Substitutions in a minibinder against tellurite resistance protein TerB

Target, TerB from Jannaschia aquimarina: MGKDSSIDTNDATAVLGADRERACALLGPALLAMAADGATRESERRKLGNLLTANPLFLRIGPDATQDCVARASAEIAAGGAERVLDRLTNQPPDLRETAIAMALFVAAADGTFCDQEHEVLASLAIRLDVSPERYNAIADVITVLYRA

Starting binder, 69 residues: SLWVKDKELAKRLFKNMLDALHAALVDYEEKLAASGDGEDEDALFDEYQRAVRRIIREFVRAYRRARAQ

Predicted structure:
Amino acid sequence: MGKDSSIDTNDATAVLGADRERACALLGPALLAMAADGATRESERRKLGNLLTANPLFLRIGPDATQDCVARASAEIAAGGAERVLDRLTNQPPDLRETAIAMALFVAAADGTFCDQEHEVLASLAIRLDVSPERYNAIADVITVLYRA
Amino acid sequence: SLWVKDKELAKRLFKNMLDALHAALVDYEEKLAASGDGEDEDALFDEYQRAVRRIIREFVRAYRRARAQ
């Protein structure tokens, strides 16, 4: 029994557990958008990796927990649990749902372009998550601006 | 970038697309498992990718129809 059990350790564990739960929920829409192409493009994989290495939430939980979240969400989607993956976000604050849509849009804008069909898929994701058209358009505009010049 | 006003229809179309994509994945996995020593893996994957593209095209058509009313 060499484990420390201080109050600070319990608070840190609870905070990390909550962060892990939020991180796993955030990954769902981006992973679904990538899976909907039937094969994940290398540019999408690279963009997801960039998000995960620079985002404060994923930095706080660390690379092992991040990889675990990606693996679990991907496996659940492959097992037919896509709706369950998305349901994790419906129990989260609206701001988190907007972040998830931003992540999906960022990944889907591989090589700086959206194909016509991606707009309908991404808009449907936003509708499924109760993200308003105004917020969706604002987020998509920022992503478009990122890839100009 | 037109929005579908009937949100319940849009959610239903999206769910139907997700279900079809999963069925396509299961079909691919079953065929891959049945193919023996991994022969025809590239052909099976190509077939799966074509199925995915068809499912997405059908979803997009339905979505655009719902947007136009």

The site on TerB is mostly helical. One side runs from Gln117 to Tyr136 and mixes nonpolar Val121, Leu125 and Ile127 with polar Ser124 and charged Glu120, Arg128 and Asp130. The other consists of small residues, around Ala36 and Gly38 and from Ala78 to Ala82, that leave the backbone accessible. The binder covers this surface with an N-terminal loop and two helices.

All structures and binding effects described here, however plausible, are computed predictions and have not been measured. Each variant is made from and compared with the reference, the best design so far, which is initially the starting binder. Substitutions always refer to the binder.

1. W3K replaces a loop tryptophan that lies against target Ala123, Ala126, Ile127, Ser132, Pro133 and Tyr136, and L21V shortens a first-helix leucine that meets target Ala36. The pair is evaluated for its effect on binding, and the prediction is strongly unfavorable. No reliable bound arrangement emerges. A flexible, charged lysine is probably a poor substitute for a broad ring on this largely nonpolar patch, although the shorter valine may also contribute.

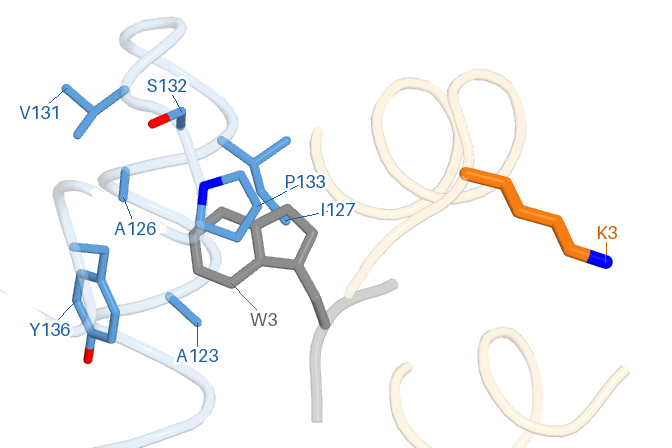
W3K overlaid on the reference pose near target Ile127, Pro133 and Tyr136, with the old side chain gray, the new one orange and target residues blue. Dashes in these pictures mark polar contacts in a single prediction; the discussion ignores those that don't recur across predictions.

2. W3Y puts a smaller aromatic ring at the same loop position, and R67Q removes a second-helix salt bridge to target Glu120. Against the target, the variant registers as a large predicted regression from the reference. Its position on TerB is uncertain. Tyrosine may cover too little of the patch, but that effect cannot be separated here from the lost charge.

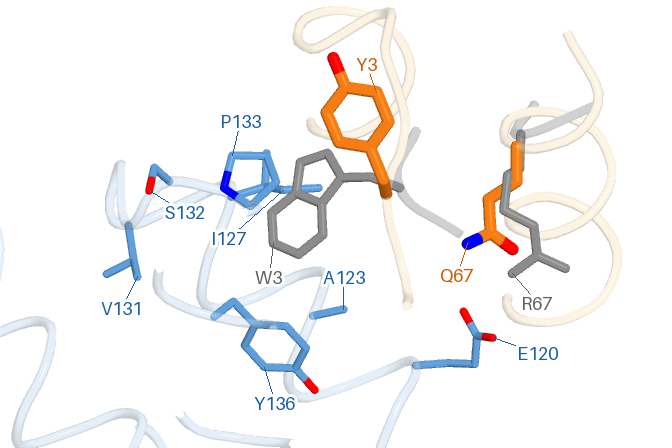
W3Y and R67Q, with target Glu120, Ile127, Pro133 and Tyr136.

3. F59Y adds a hydroxyl to a second-helix ring that contacts target Glu120, Val121 and Ser124, while R64Y replaces another salt-bridge partner of Glu120. The predicted consequence is greatly weakened binding, with no dependable model of the complex. Crowding at position 59 and loss of charge pairing at position 64 are both plausible causes.

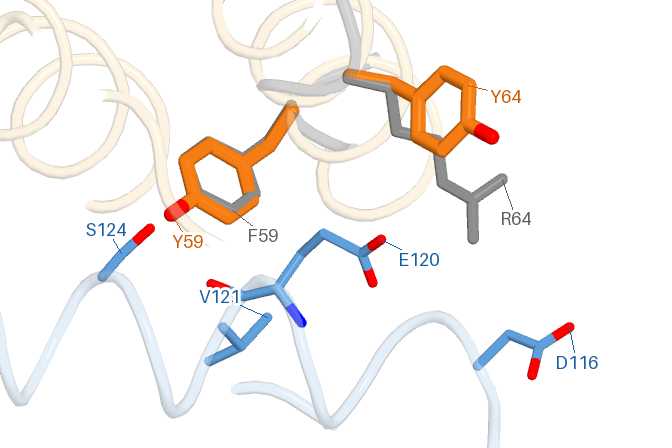
F59Y and R64Y overlaid on the reference pose, with target Glu120, Val121 and Ser124.

4. In the first helix, F14A removes a ring resting on target Ser124, Leu125 and Arg128, and L25F enlarges a residue touching target Ala78. This variant is expected to lose much of its affinity and cannot be placed with confidence. Alanine probably leaves a gap against the target helix, and the added bulk at position 25 may fit poorly.

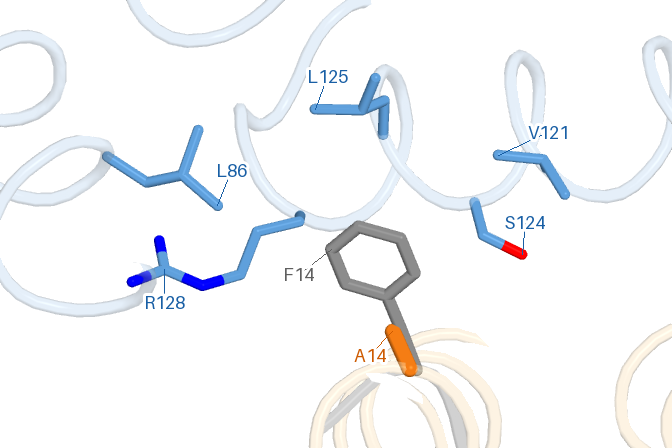
F14A overlaid on the reference pose, with target Ser124, Leu125 and Arg128.

5. L18Q makes a first-helix contact with target Ala82 polar, and R67G removes a salt bridge to target Glu120. F45A and Y48Q replace second-helix aromatics that have no lasting target contact. The computed verdict on binding is strongly unfavorable, and no clear binding mode is found. Lost nonpolar contact or a less stable binder fold could be responsible.

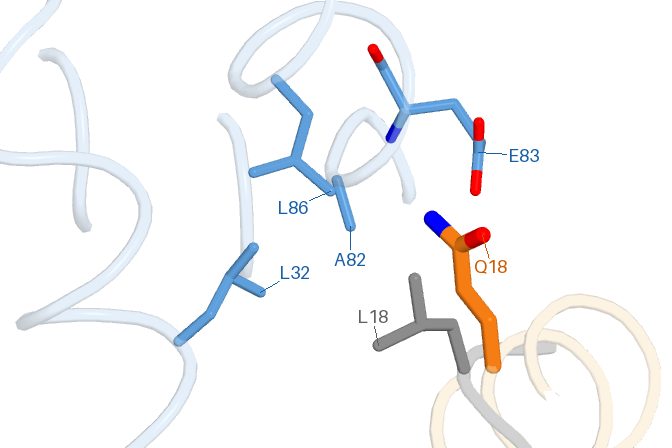
L18Q overlaid on the reference pose, with target Leu32, Ala82, Glu83 and Leu86.

6. Y48N replaces a tyrosine that makes no consistent target contact, and Q49W enlarges a glutamine that grazes target Gly38 and Ala39. The modelled result is a large step back from the reference, without a trustworthy pose. The sparse original contacts do not explain this. Tryptophan may be too large beside the target loop, or Tyr48 may support the binder's own fold.

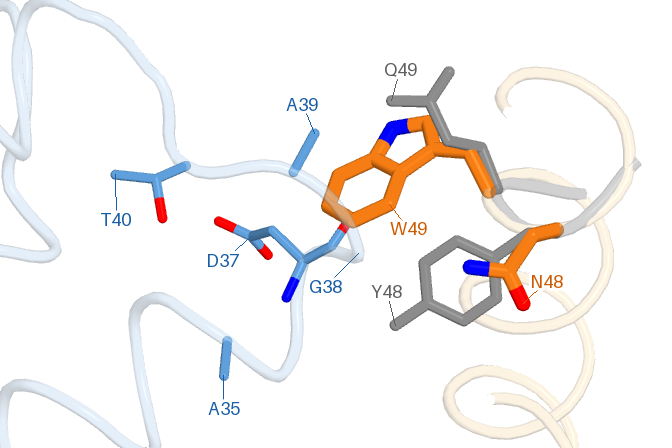
Q49W and Y48N overlaid on the reference pose, with target Asp37, Gly38 and Ala39.

7. F14L and F59Q remove the rings that flank target Ser124. They come with K15R, at a marginal contact with target Glu83, and F45Y, at a position with no regular target partner. The expected consequence is much weaker binding. The complex is poorly defined, plausibly because aromatic surface is lost from both helices at once.

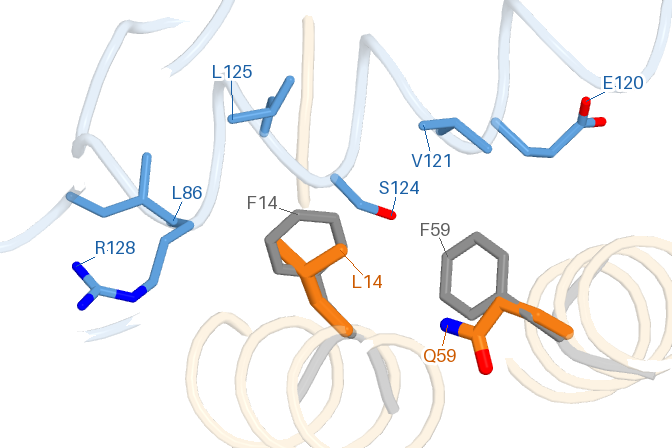
F14L and F59Q overlaid on the reference pose, with target Val121, Ser124, Leu125 and Arg128.

8. F59H places a smaller, polar ring where phenylalanine meets target Glu120, Val121 and Ser124. D40E, A43E and R53K alter second-helix positions without persistent target contacts. The variant is predicted to gain substantial affinity and becomes the reference, carrying all four substitutions forward. Binder His59 hydrogen-bonds to target Ser124, and binder Tyr63 gains contact with target Ile127, while the other changed residues stay disengaged. Histidine may offer the serine a partner in a geometry that tyrosine and glutamine do not, although this variant does not isolate its contribution.

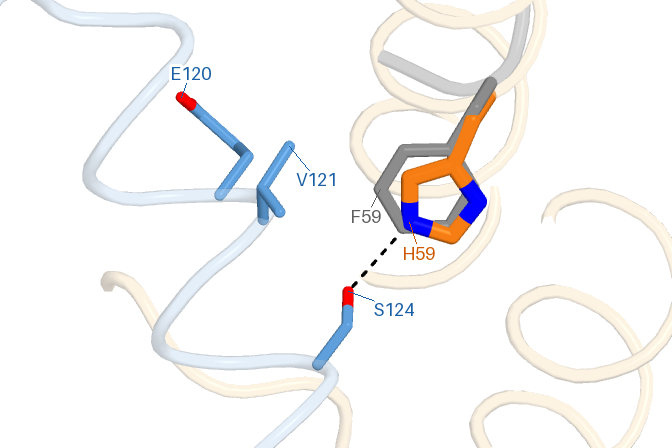
F59H, with target Glu120, Val121 and Ser124.

9. H22Q replaces a first-helix histidine that hydrogen-bonds to the backbone of target Ala78 and Gly80 and lies over Ala79 and Gly80. E30R reverses a charge that has no stable target partner. Evaluated for binding, the pair receives a strongly unfavorable prediction. Gln22 keeps the bond and contact with Gly80 but loses those with Ala78 and Ala79, and Arg30 gains none. The histidine ring probably spans this stretch of backbone better than a flexible amide.

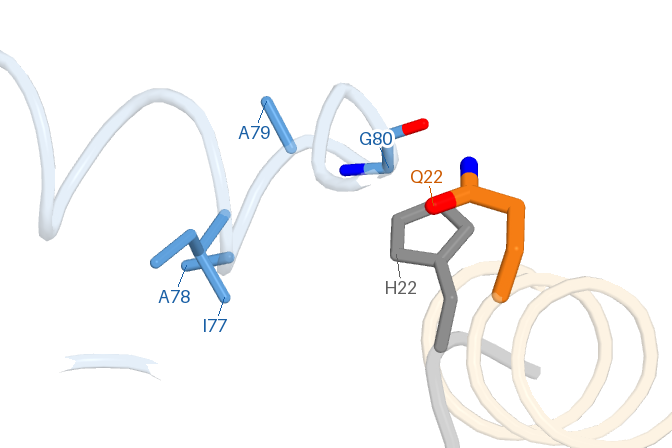
H22Q, with target Ile77, Ala78, Ala79 and Gly80.

10. L2M changes a loop residue touching target His119, and L18F enlarges a leucine that, in the current reference, meets target Leu32, Ala82 and Glu83. The variant registers as a predicted regression. Met2 retains His119, and Phe18 retains Leu32 and Ala82 but not Glu83, while binder Met17 gains contact with target Val121. These modest shifts explain little, though the rigid ring may fit less well than leucine.

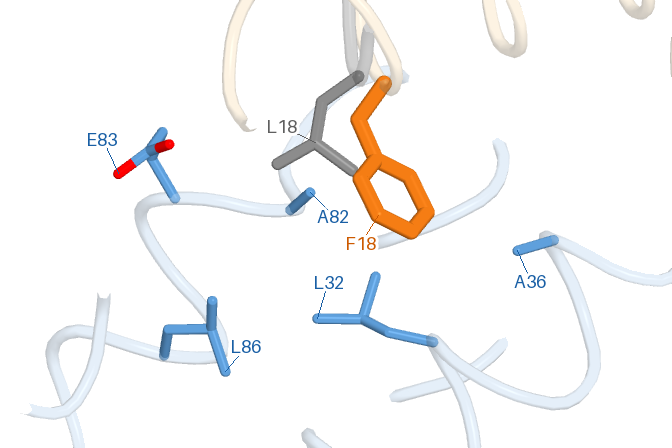
L18F, with target Leu32, Ala82 and Glu83.

11. I56T shrinks a second-helix residue that now only brushes target Ala36, Gln117 and Val121, and S35A changes a first-helix residue with no sustained target contact. The predicted consequence is strengthened binding, and both substitutions pass into the new reference. Thr56 hydrogen-bonds to the backbone of target Ala36. Binder Met17, Phe45 and Val52 gain contacts with target Val121, Arg41 and Ala36, respectively, while binder Leu18 loses target Ala82. The smaller side chain or its new bond may help the binder settle, and Ala35 may stabilize its helix.

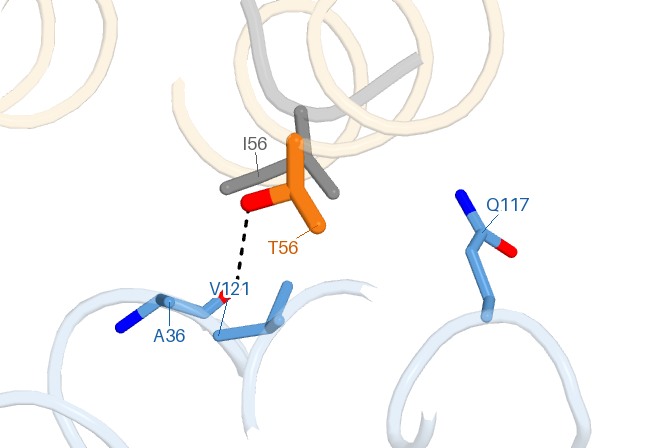
I56T, with target Ala36, Gln117 and Val121.

12. E29F replaces a first-helix glutamate in faint contact with target Ala78, and R67A removes a salt bridge to target Glu120. The variant is expected to gain affinity and becomes the reference, with both substitutions retained. Neither new residue holds a target contact, so the contacts do not explain the gain. The Arg67 salt bridge appears dispensable, which suggests that the accompanying substitutions matter more in variants 2 and 5.

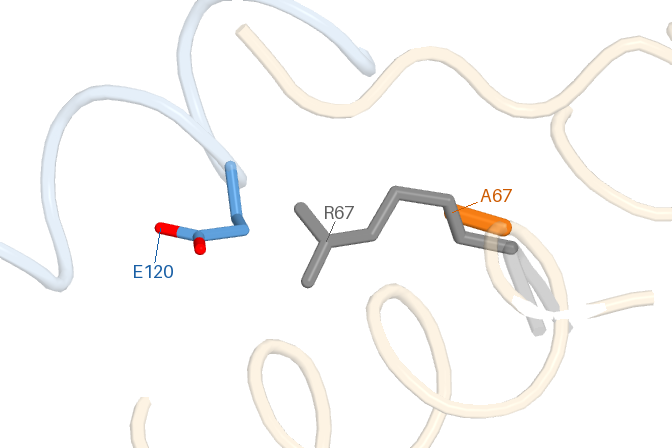
R67A, with target Glu120.

13. T56V exchanges the hydroxyl bonded to the backbone of target Ala36 for a methyl group, and A68R changes a residue near the C terminus with no steady target partner. The computed call on binding is neutral, and the reference stands. Val56 rests against Ala36, and Arg68 does not engage the target. Nonpolar contact appears to compensate for the hydrogen bond, so a compact, branched shape may matter more at position 56 than the hydroxyl.

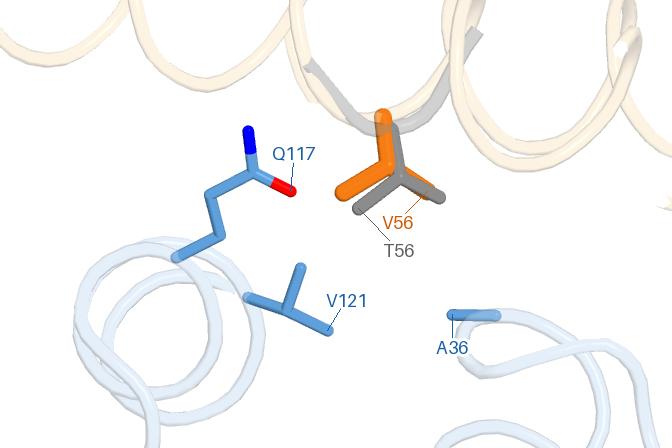
T56V, with target Ala36, Gln117 and Val121.

14. V52E puts a negative charge on a residue lying against target Ala36 and Gly38, and Y63R replaces a ring that contacts target Glu120 and Ala123. The prediction is a large regression from the reference, with no settled placement of the binder. Burying a carboxylate against small, uncharged residues is probably costly. Arginine could in principle pair with Glu120, but it gives up the aromatic ring.

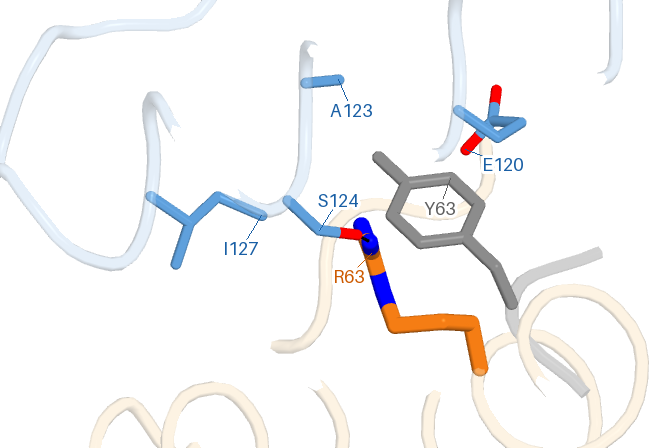
Y63R, with target Glu120, Ala123, Ser124 and Ile127.

15. M17Y enlarges the residue touching target Val121, and V52I enlarges the one at target Ala36 and Gly38. T56S trims the threonine bonded to Ala36, and Y63S removes the ring beside target Glu120 and Ala123. The modelled consequence is weakened binding. Tyr17 keeps Val121 and Ile52 keeps only Gly38, while Ser56 disengages and Ser63 just reaches target Ser124. Binder Leu18 gains target Glu83, and binder Lys7 loses target Ile127. Reduced contact along the second helix is the likely cause, consistent with a hydroxyl alone being insufficient at position 56.

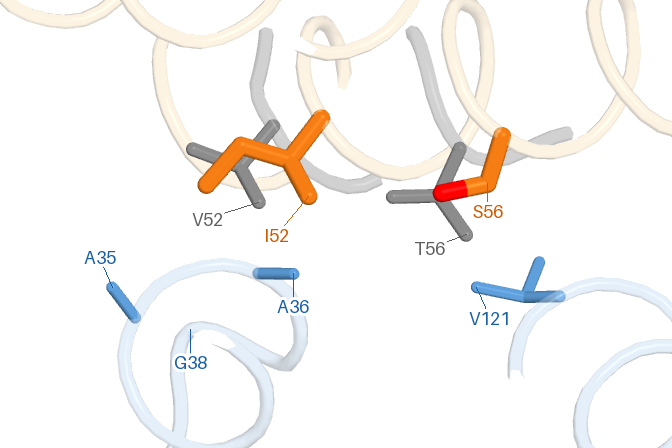
V52I and T56S, with target Ala35, Ala36, Gly38 and Val121.

16. T56V and H59F remove the hydrogen bonds to target Ala36 and Ser124, respectively, the latter by restoring the starting residue. The variant is predicted to lose much of its affinity and yields no reliable complex. Because T56V appears tolerated in variant 13, H59F is the likelier cause. This supports a role for the histidine's bond to Ser124, although the two losses may compound.

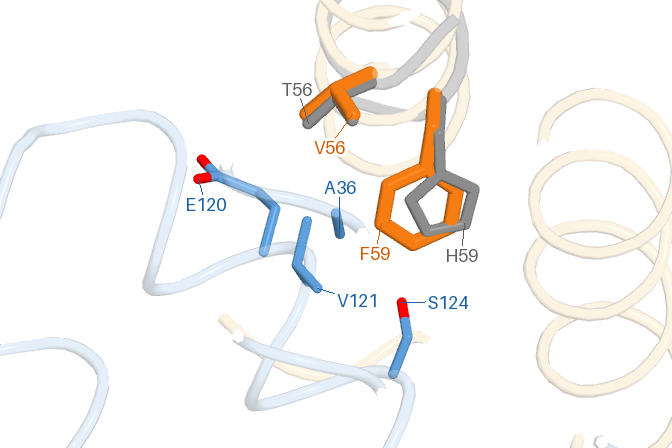
T56V and H59F overlaid on the reference pose, with target Ala36, Val121 and Ser124.

17. K7R alters a contact with target Ile127, and K11E reverses the charge of a lysine that lies along target Ile127 and Arg128 and pairs with Asp130. L18T shortens the leucine at target Ala82, and R64Q removes the remaining salt bridge to target Glu120. The set is evaluated for binding, and the prediction is strongly unfavorable. No bound orientation is well supported. Losing charge pairing with both acidic residues is a plausible reason, especially if Glu11 repels Asp130.

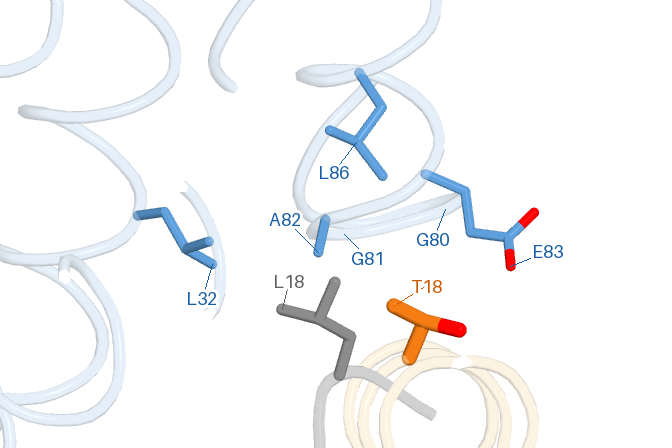
L18T, with target Leu32, Ala82, Glu83 and Leu86.

18. L18K introduces a charge at the contact with target Ala82, and R64Q again neutralizes the partner of target Glu120. This variant registers as a large computed regression, and its contacts cannot be assigned with confidence. Lysine may be poorly accommodated near target Leu32 and Leu86 despite nearby Glu83, but the lost salt bridge could equally account for the result.

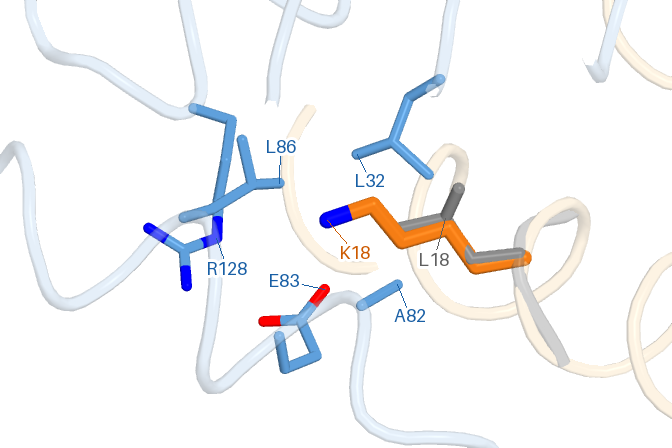
L18K overlaid on the reference pose, with target Leu32, Ala82, Glu83 and Leu86.

19. M17Q makes the contact with target Val121 polar, and R64V replaces the arginine that lies against and pairs with target Glu120. The predicted consequence is greatly weakened binding, without a credible pose. An amide probably suits Val121 less well than methionine does. Every variant lacking Arg64 fares much worse, which suggests that its salt bridge matters, although none changes that residue alone.

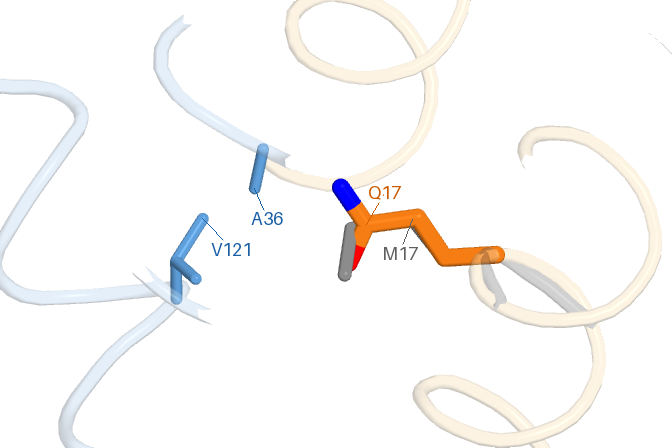
M17Q overlaid on the reference pose, with target Ala36 and Val121.

The best design overall is variant 12: SLWVKDKELAKRLFKNMLDALHAALVDYFEKLAAAGDGEEEDELFDEYQRAVKRITREHVRAYRRAAAQ

It carries E29F, S35A, D40E, A43E, R53K, I56T, F59H and R67A. Its predicted binding is far better than that of the starting binder, and its interface is modelled with confidence.

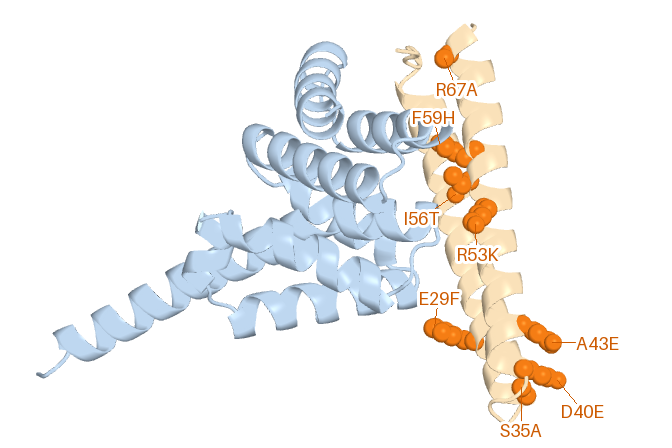
The final complex, with the target pale blue, the binder pale orange and side chains that differ from the start as orange spheres.

Against TerB, the predictions favor nonpolar coverage combined with well-placed polar groups, though each positional preference is inferred from combined substitutions. In the binder's loop and first helix, they favor large aromatics: Trp3 on the target patch around Ile127, Pro133 and Tyr136, and Phe14 against target Leu125 and Arg128. Nonpolar Met17, Leu18, Leu21 and Leu25 cover target Val121, Ala82, Ala36 and Ala78, respectively. In the second helix, compact branched residues suit the surface at target Ala36, with valine at position 52 and threonine or valine at 56, while Tyr63 supplies a ring against target Glu120 and Ala123.

The favored polar contacts run from binder His22 to the target backbone at Ala78 and Gly80, and from binder His59 to target Ser124. Positive side chains at binder positions 11 and 64 pair with target Asp130 and Glu120, whereas Arg67 is not needed. The predictions argue against shrinking the aromatics at positions 3 and 14, replacing either histidine, removing the charges at 11 and 64, or placing polar or charged side chains at positions 17, 18 and 52.